# Side chain by side chain: a nanobody against a helix-turn-helix protein

The target is a helix-turn-helix domain protein from Pseudovibrio.

Target sequence: MEDNVPTPELEPEQTQPRAILDGWMTRAELAKELGVCVDTLGRWQTMRIGPPCVRTGRRVFYRRASVIEWLKQKEIRENRISNL

Starting nanobody, numbered sequentially rather than by an antibody scheme: QVQLQESGGGLVQAGGSLRLSCAASGNISSLFSIGWYRQAPGKERELVASIYRRGLKIYADSVKGRFTISRDNAKNTVYLQMNSLKPEDTAVYYCAASKLLSADRGGSFFELEHYWGQGTQVTVSS

All structures and binding effects here are computed, not measured.

## Round 1: S33A, S50K and S108D

All told, this variant is predicted to bind much like its parent, the starting design. Binder K50 forms a salt bridge with target E75, which the serine only grazed, and binder R45 gains a hydrogen bond to target N83. Binder positions 33 and 108 stay peripheral. The new contacts bring no evident benefit, and the parent stays.

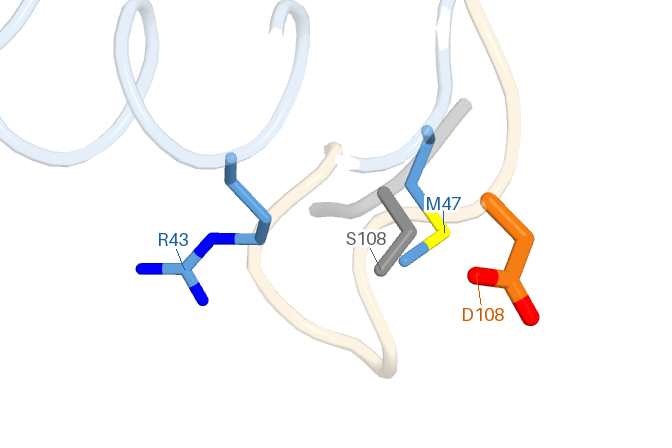
Binder S108D beside target R43 and M47, with the old side chain gray, the new one orange and target residues blue. Throughout, dashed lines are the polar contacts of just the one model drawn; the text goes by what most predictions agree on, which may be fewer bonds.

## Round 2: F32Y, S33M and S108D

Taken as a whole, this variant is expected to bind less tightly than the parent. Binder F32, in the CDR1 loop, rests against target L34 and L71, and a tyrosine hydroxyl might suit those leucines poorly. The variant has no reliable pose, however, so the cause stays open. We keep the parent.

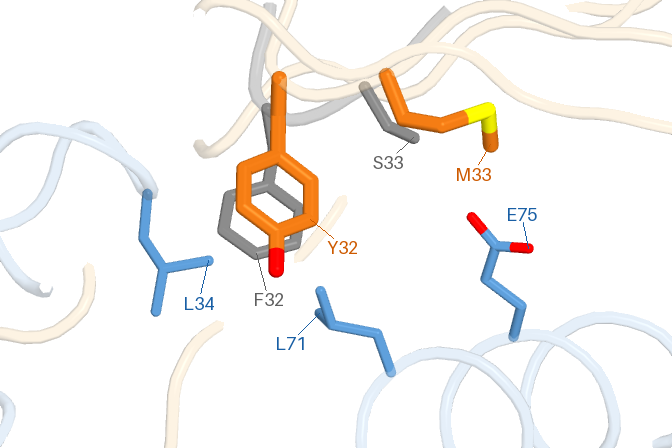
Binder F32Y and S33M with target L34, L71 and E75.

## Round 3: L100W and S108W

Predicted affinity is similar to the parent's. In CDR3, binder L100 lies against target W44, while binder S108 only skims the surface. The model cannot place the double-tryptophan variant with confidence, so the tie is weak evidence that either ring fits. Neither is kept.

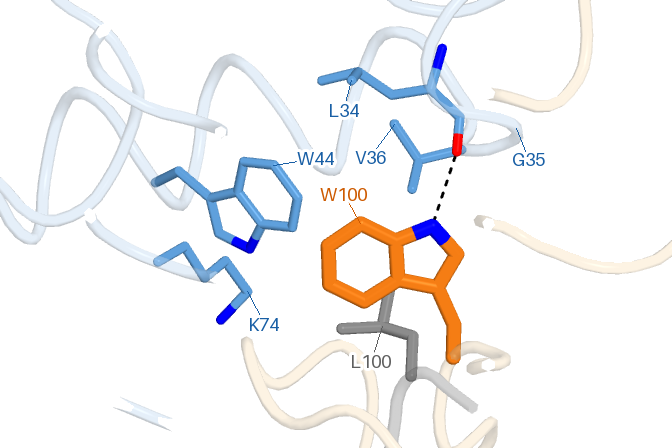
Binder L100W with target L34, G35, V36, W44 and K74.

## Round 4: L56I, I58V and L112E

This entry is a large predicted improvement on the parent. Binder L112 had no stable contact, whereas E112 forms a salt bridge with target K74 and lies against target E78, despite their like charges. In CDR2, binder I56 settles onto target E33, and the smaller binder V58 adds target L71 to its contacts with I68 and K72.

Binder F110 also gains packing against target I49 and a backbone hydrogen bond to target K74. Both charge pairing and a closer fit plausibly help, though their shares cannot be separated. All three replacements enter the new parent.

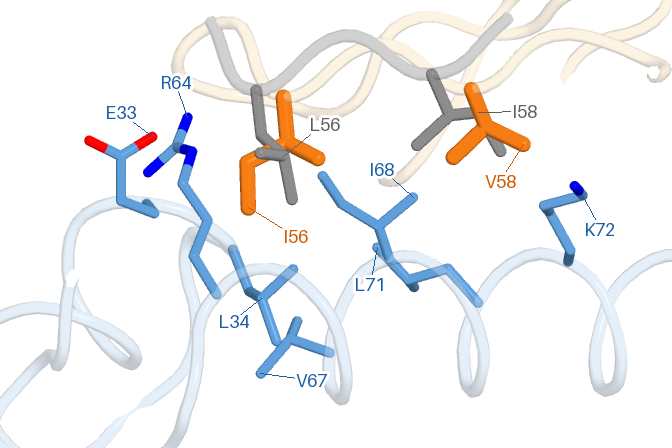
Binder L56I and I58V among target residues including E33, I68, L71 and K72.

## Round 5: R54L and F110L

Put simply, this pair is predicted to loosen the binder's grip. Binder L54 keeps the arginine's contacts with target K32 and E33 while removing a positive charge near that lysine. Binder L110 still meets target W44, I49, W70 and K74 but loses the backbone hydrogen bond to K74, and binder E112 stops packing against target E78. Those CDR3 losses look the likelier cost. The parent stands.

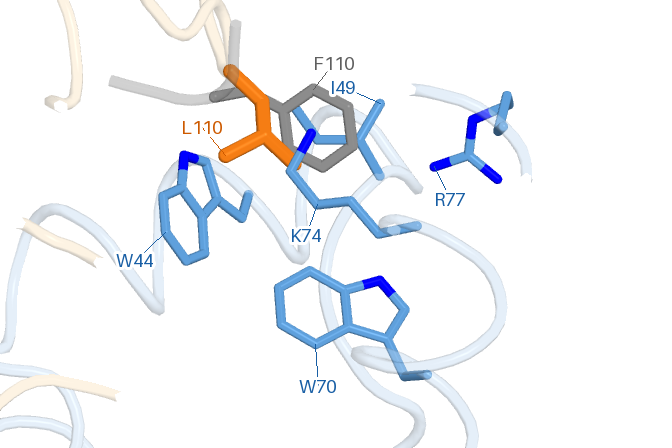
Binder F110L with target W44, I49, W70, K74 and R77.

## Round 6: F32A and R54L

Overall, this variant is predicted to bind more strongly than the parent. Binder L54 again removes the like charge beside target K32, and binder A32 still reaches target L34. Binder Y52 gains packing against target E33 and L34, and binder Y37 hydrogen-bonds to the backbone of target E75, although binder F110 loses its backbone bond to target K74.

Less repulsion and more room for Y52 could both contribute. Both replacements carry forward, and their result points to F110L as the probable liability in round 5.

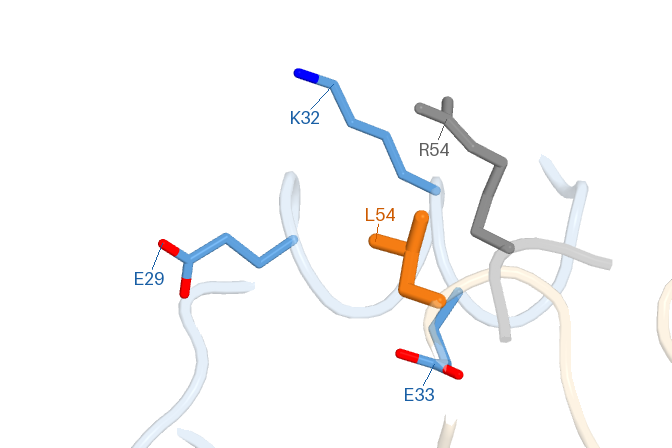
Binder R54L with target E29, K32 and E33.

## Round 7: V58Y and A103W

Taken together, these replacements are expected to weaken binding greatly. In the parent, binder V58 fits against target helix residues I68, L71 and K72, and binder A103 makes a backbone hydrogen bond to target R43. Large rings may crowd either site, but there is no dependable pose to confirm it. Both are dropped.

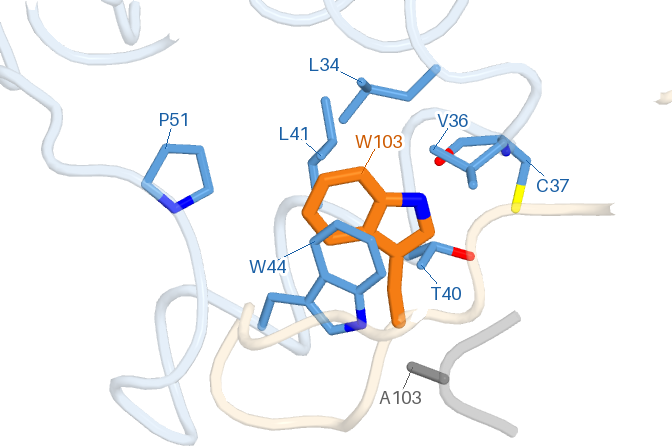
Binder A103W overlaid on the parent's pose, near target V36, C37, T40 and W44.

## Round 8: L100I and S108Y

Computed affinity is far lower than the parent's, so the parent stays. Binder L100 now rests on target L34, while binder S108 just brushes target M47. Isoleucine branches closer to the backbone than leucine and might fit less well, or the tyrosine might disturb the loop. The variant's placement is too uncertain to tell.

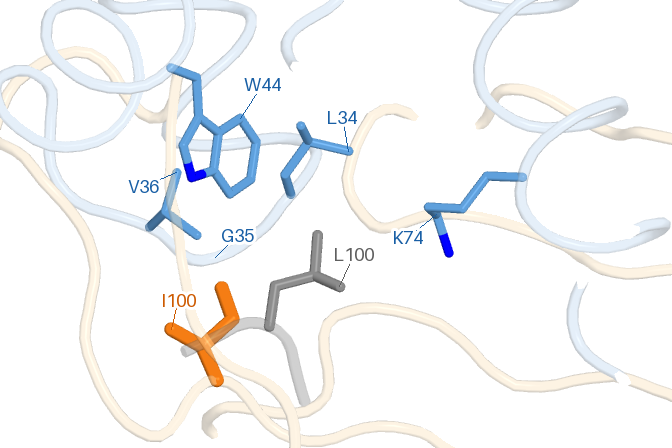
Binder L100I overlaid on the parent's pose, near target L34, V36, W44 and K74.

## Round 9: S50G and L54I

This entry marks a steep predicted regression. Glycine removes the hydroxyl of binder S50, a residue that now hydrogen-bonds to target E75. Isoleucine changes the branching at binder position 54, whose backbone bonds to target E33. Either could unsettle CDR2, though no trustworthy pose emerges. Neither is retained.

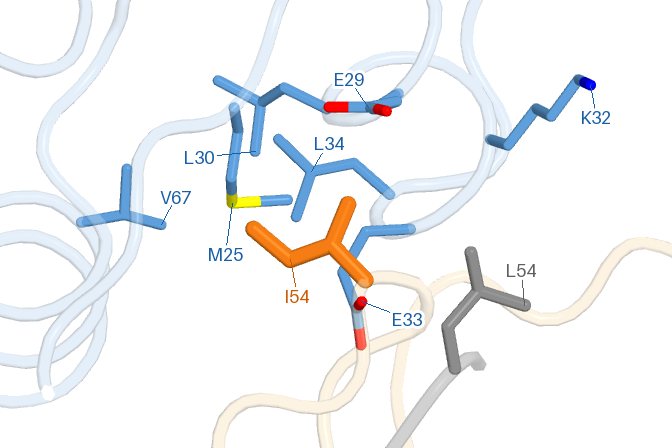
Binder L54I overlaid on the parent's pose, near target E29, K32, E33 and L34.

## Round 10: S50Y, K57I and G107S

In short, the modelled binder sticks far less tightly than the parent. Binder Y50 presses against target E75 without the serine's hydrogen bond. Binder Y52 loses its packing there, and binder E112 comes near the same negative charge. Binder I57 and S107 make only glancing contacts, so disruption around target E75 is the likeliest explanation. We keep the parent.

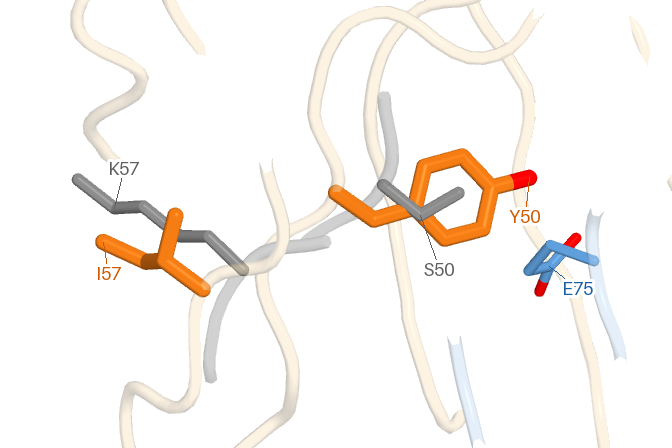
Binder S50Y and K57I with target E75.

## Round 11: Y59K and S108Q

All told, predicted binding is about unchanged. Binder position 59 only grazes target K72 with either side chain, and binder Q108 gives up a faint contact with target M47. Both positions seem to contribute little here, and the parent remains.

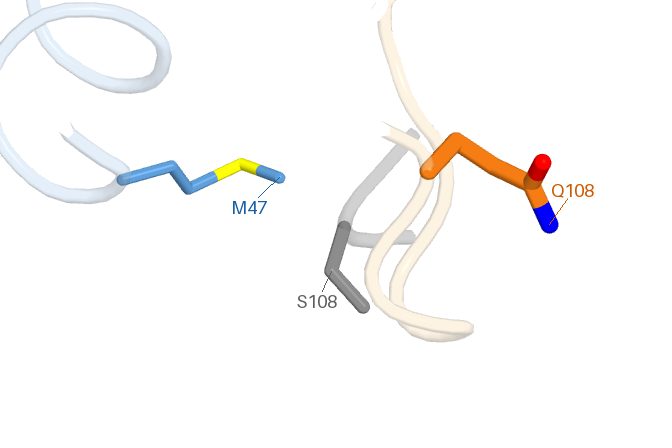
Binder S108Q with target M47.

## Round 12: Y52W and L101Y

As a pair, these replacements are expected to bind less tightly than the parent. Binder W52 keeps the tyrosine's partners, including a hydrogen bond to target E75, and binder position 101 stays marginal. Nearby, binder Y37 loses a hydrogen bond to target E75, and binder A32 and R53 lose packing against target L34, although binder L100 gains target V36. The larger ring may be displacing its neighbours. Both replacements are set aside.

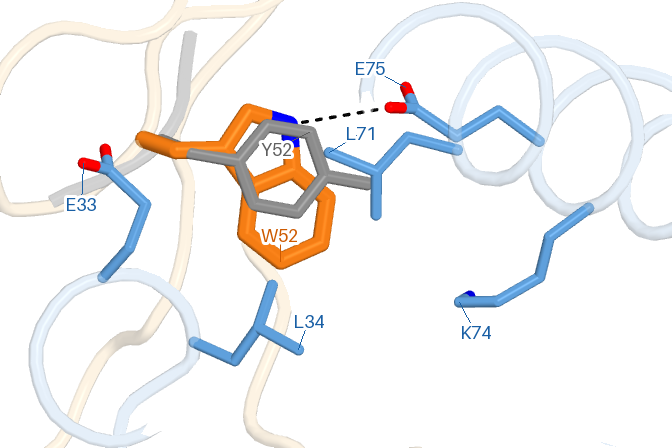
Binder Y52W with target E33, L34, L71, K74 and E75.

## Round 13: S33N and L54Y

Against the parent, predicted affinity is similar. Binder N33 hardly reaches target E75, just like the serine. Binder Y54 preserves the packing against target K32 and E33 and the backbone bond to E33, suggesting that this site has room for an uncharged ring. The parent is unchanged.

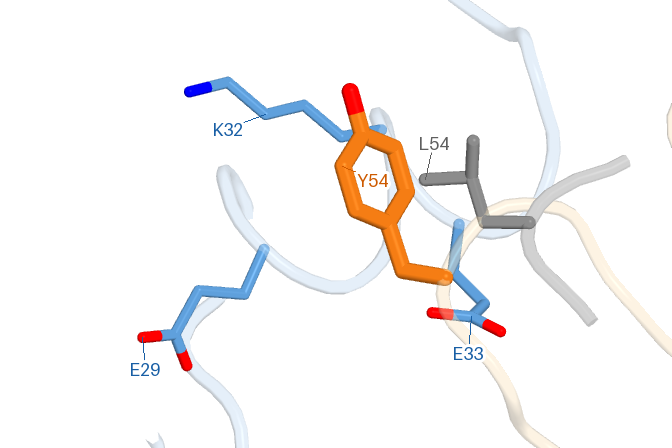
Binder L54Y with target E29, K32 and E33.

## Round 14: R53H and G107R

This entry is a predicted step back from the parent. Binder R53 stretches along target E33, L34 and G35 and hydrogen-bonds to the backbone of target K32. The shorter histidine retains only the E33 contacts. Binder position 107 has no lasting contact before or after, so lost reach at 53 is the more direct explanation. The parent stays.

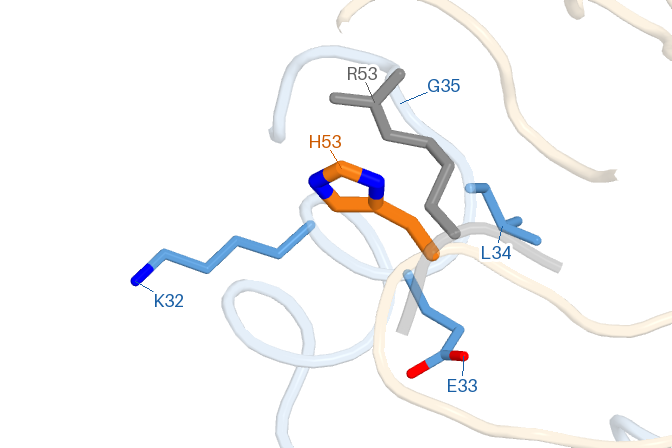
Binder R53H with target K32, E33, L34 and G35.

## Round 15: K99D and F109P

Put simply, this pair is predicted to make the binder stick more tightly. Binder F109 only skimmed target M47 and I49, whereas P109 nestles against the hydrophobic target residues W44, I49 and W70. Binder L100 and D104 gain packing against target V36, and binder A103 against target W44. Some packing is lost: binder A32, Y52 and F110 ease off target L34, E75 and W44, respectively.

Proline restricts the backbone and may favor a better-fitting CDR3. Binder position 99 makes no steady contact, but its charge reversal could also influence the loop. Both replacements join the parent.

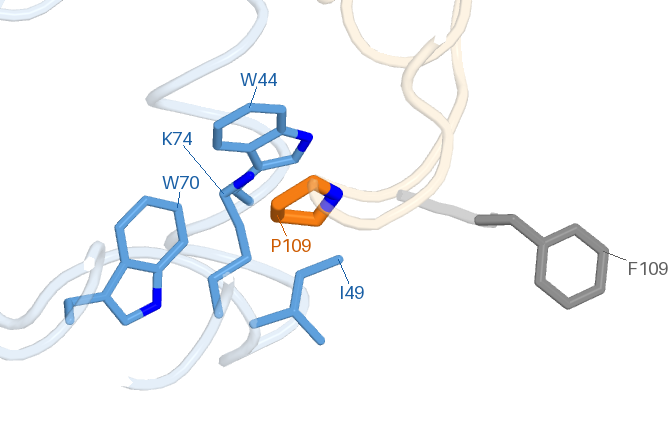
Binder F109P with target W44, I49, W70 and K74, the old binder overlaid on the new pose.

## Round 16: S50K, A103T and D104W

Overall, this variant is predicted to bind far more weakly. Binder D104 hydrogen-bonds to target T40 and the backbone of target C37. Tryptophan abandons those bonds for contacts with target L34, V36, W44 and K74, and binder T103 loses the alanine's hold on target R43 and W44.

Binder K50 again forms a salt bridge with target E75, but binder Y52 loses its hydrogen bond there, and binder R53 loses some packing. The new contacts apparently cannot replace the old network, and the parent stands.

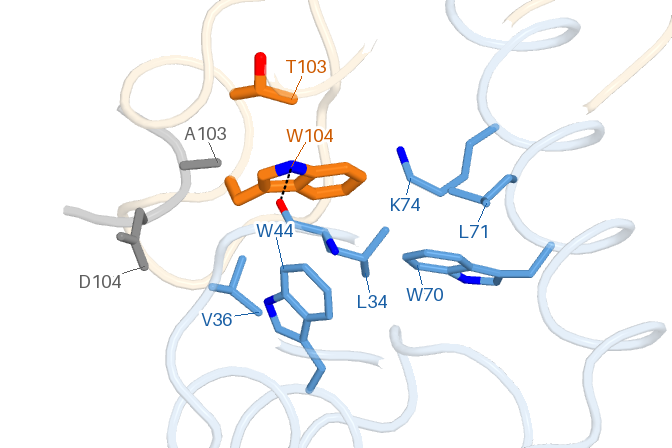
Binder D104W and A103T near target L34, V36, W44 and K74, the old binder overlaid on the new pose.

## Round 17: Y52A, L100F and S108F

Taken as a whole, this variant is expected to bind much less tightly. Alanine removes the binder Y52 side chain, which covers target E33, L34 and L71 and hydrogen-bonds to target E75. Binder F100 adds bulk where leucine meets target L34 and V36, and binder F108 puts a ring at a marginal site. Without a reliable pose, the blame cannot be divided. None is kept.

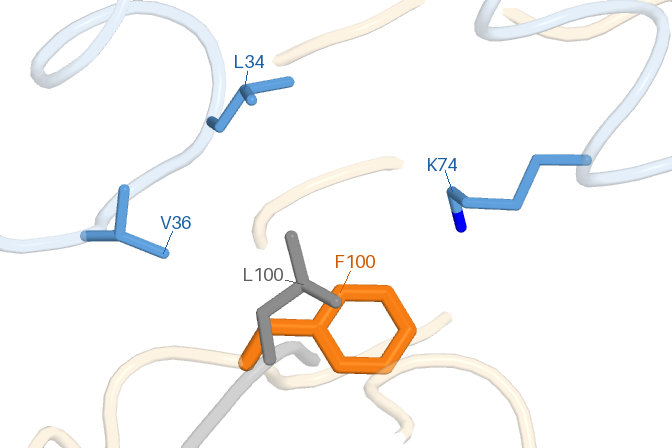
Binder L100F overlaid on the parent's pose, with target L34, V36 and K74.

## Round 18: Y52I, D104W and G107E

Computed affinity falls far below the parent's. The binder loses the hydrogen-bonding side chains of both Y52 and D104. Binder G107, whose backbone now bonds to target R43 and W44, may also depend on glycine's flexibility. These are inferences from the parent, which we keep, because the variant cannot be placed confidently.

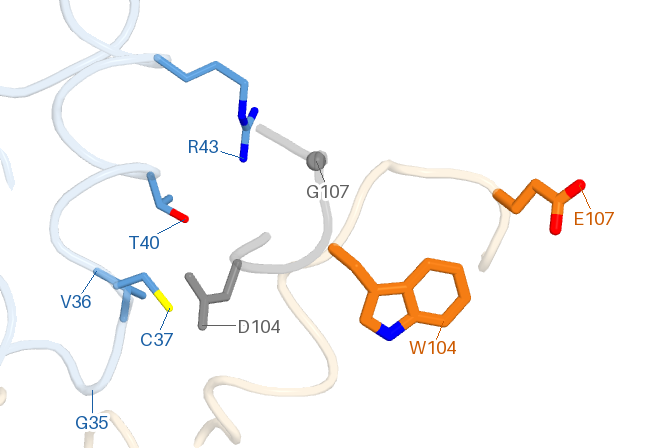
Binder D104W and G107E overlaid on the parent's pose, near target V36, C37, T40 and R43.

## Round 19: V58G and F110Q

This entry is a large predicted regression. Binder V58 sits against target L71 and K72, and binder F110 against target K74 and R77. Glycine and glutamine both take away nonpolar surface that probably supports this packing, though the variant's own pose is unresolved. The parent stays.

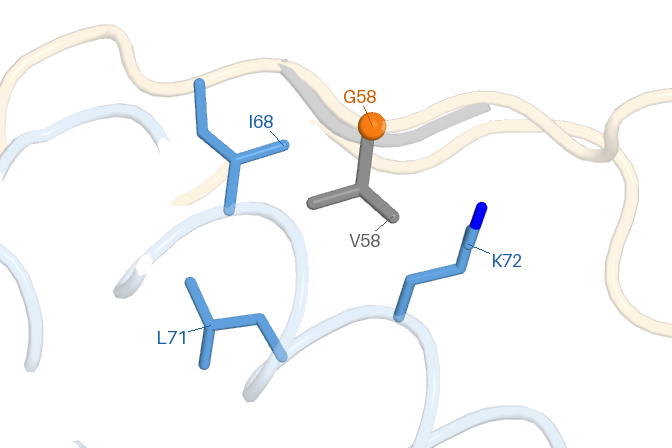
Binder V58G overlaid on the parent's pose, with target I68, L71 and K72.

## The resulting design

The best design comes from round 15 and carries F32A, R54L, L56I, I58V, K99D, F109P and L112E. It is predicted to bind far better than the start, with a confidently modelled interface.

Final sequence: QVQLQESGGGLVQAGGSLRLSCAASGNISSLASIGWYRQAPGKERELVASIYRLGIKVYADSVKGRFTISRDNAKNTVYLQMNSLKPEDTAVYYCAASDLLSADRGGSPFEEEHYWGQGTQVTVSS

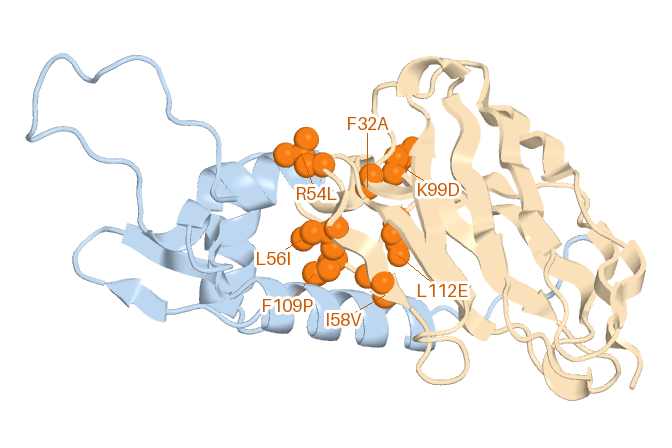
The final complex, with the target pale blue, the binder pale orange and side chains that differ from the start as orange spheres.

## What this target wants from a binder

Around target E75, the predictions favor hydroxyl groups from binder Y37, S50 and Y52. Lysine at binder position 50 makes a salt bridge, but neither variant carrying it improves. Every variant replacing Y52 fares worse, always alongside other replacements.

Along target K32 to G35, they favor the long reach of binder R53 and an uncharged leucine or tyrosine at binder position 54, with a small alanine at binder position 32. Compact hydrophobic side chains suit the neighbouring surfaces: binder I56 against target M25 and E33, and binder V58 against target L71 and K72.

In CDR3, the favored arrangement puts binder L100 on target L34 and V36, binder D104 within hydrogen-bonding reach of target C37 and T40, and binder P109 on target W44, I49 and W70. Small binder residues A103, G106 and G107 bring the backbone up to target R43. Target K74 takes both an aromatic neighbour, binder F110, and an acidic partner, binder E112.

The predictions discourage extra bulk at binder positions 50, 52, 103 and 104, and the loss of hydrophobic surface at 58 and 110. Varying binder positions 33 and 108 shows no benefit. Since every round changes several residues, these preferences are best supported as combinations.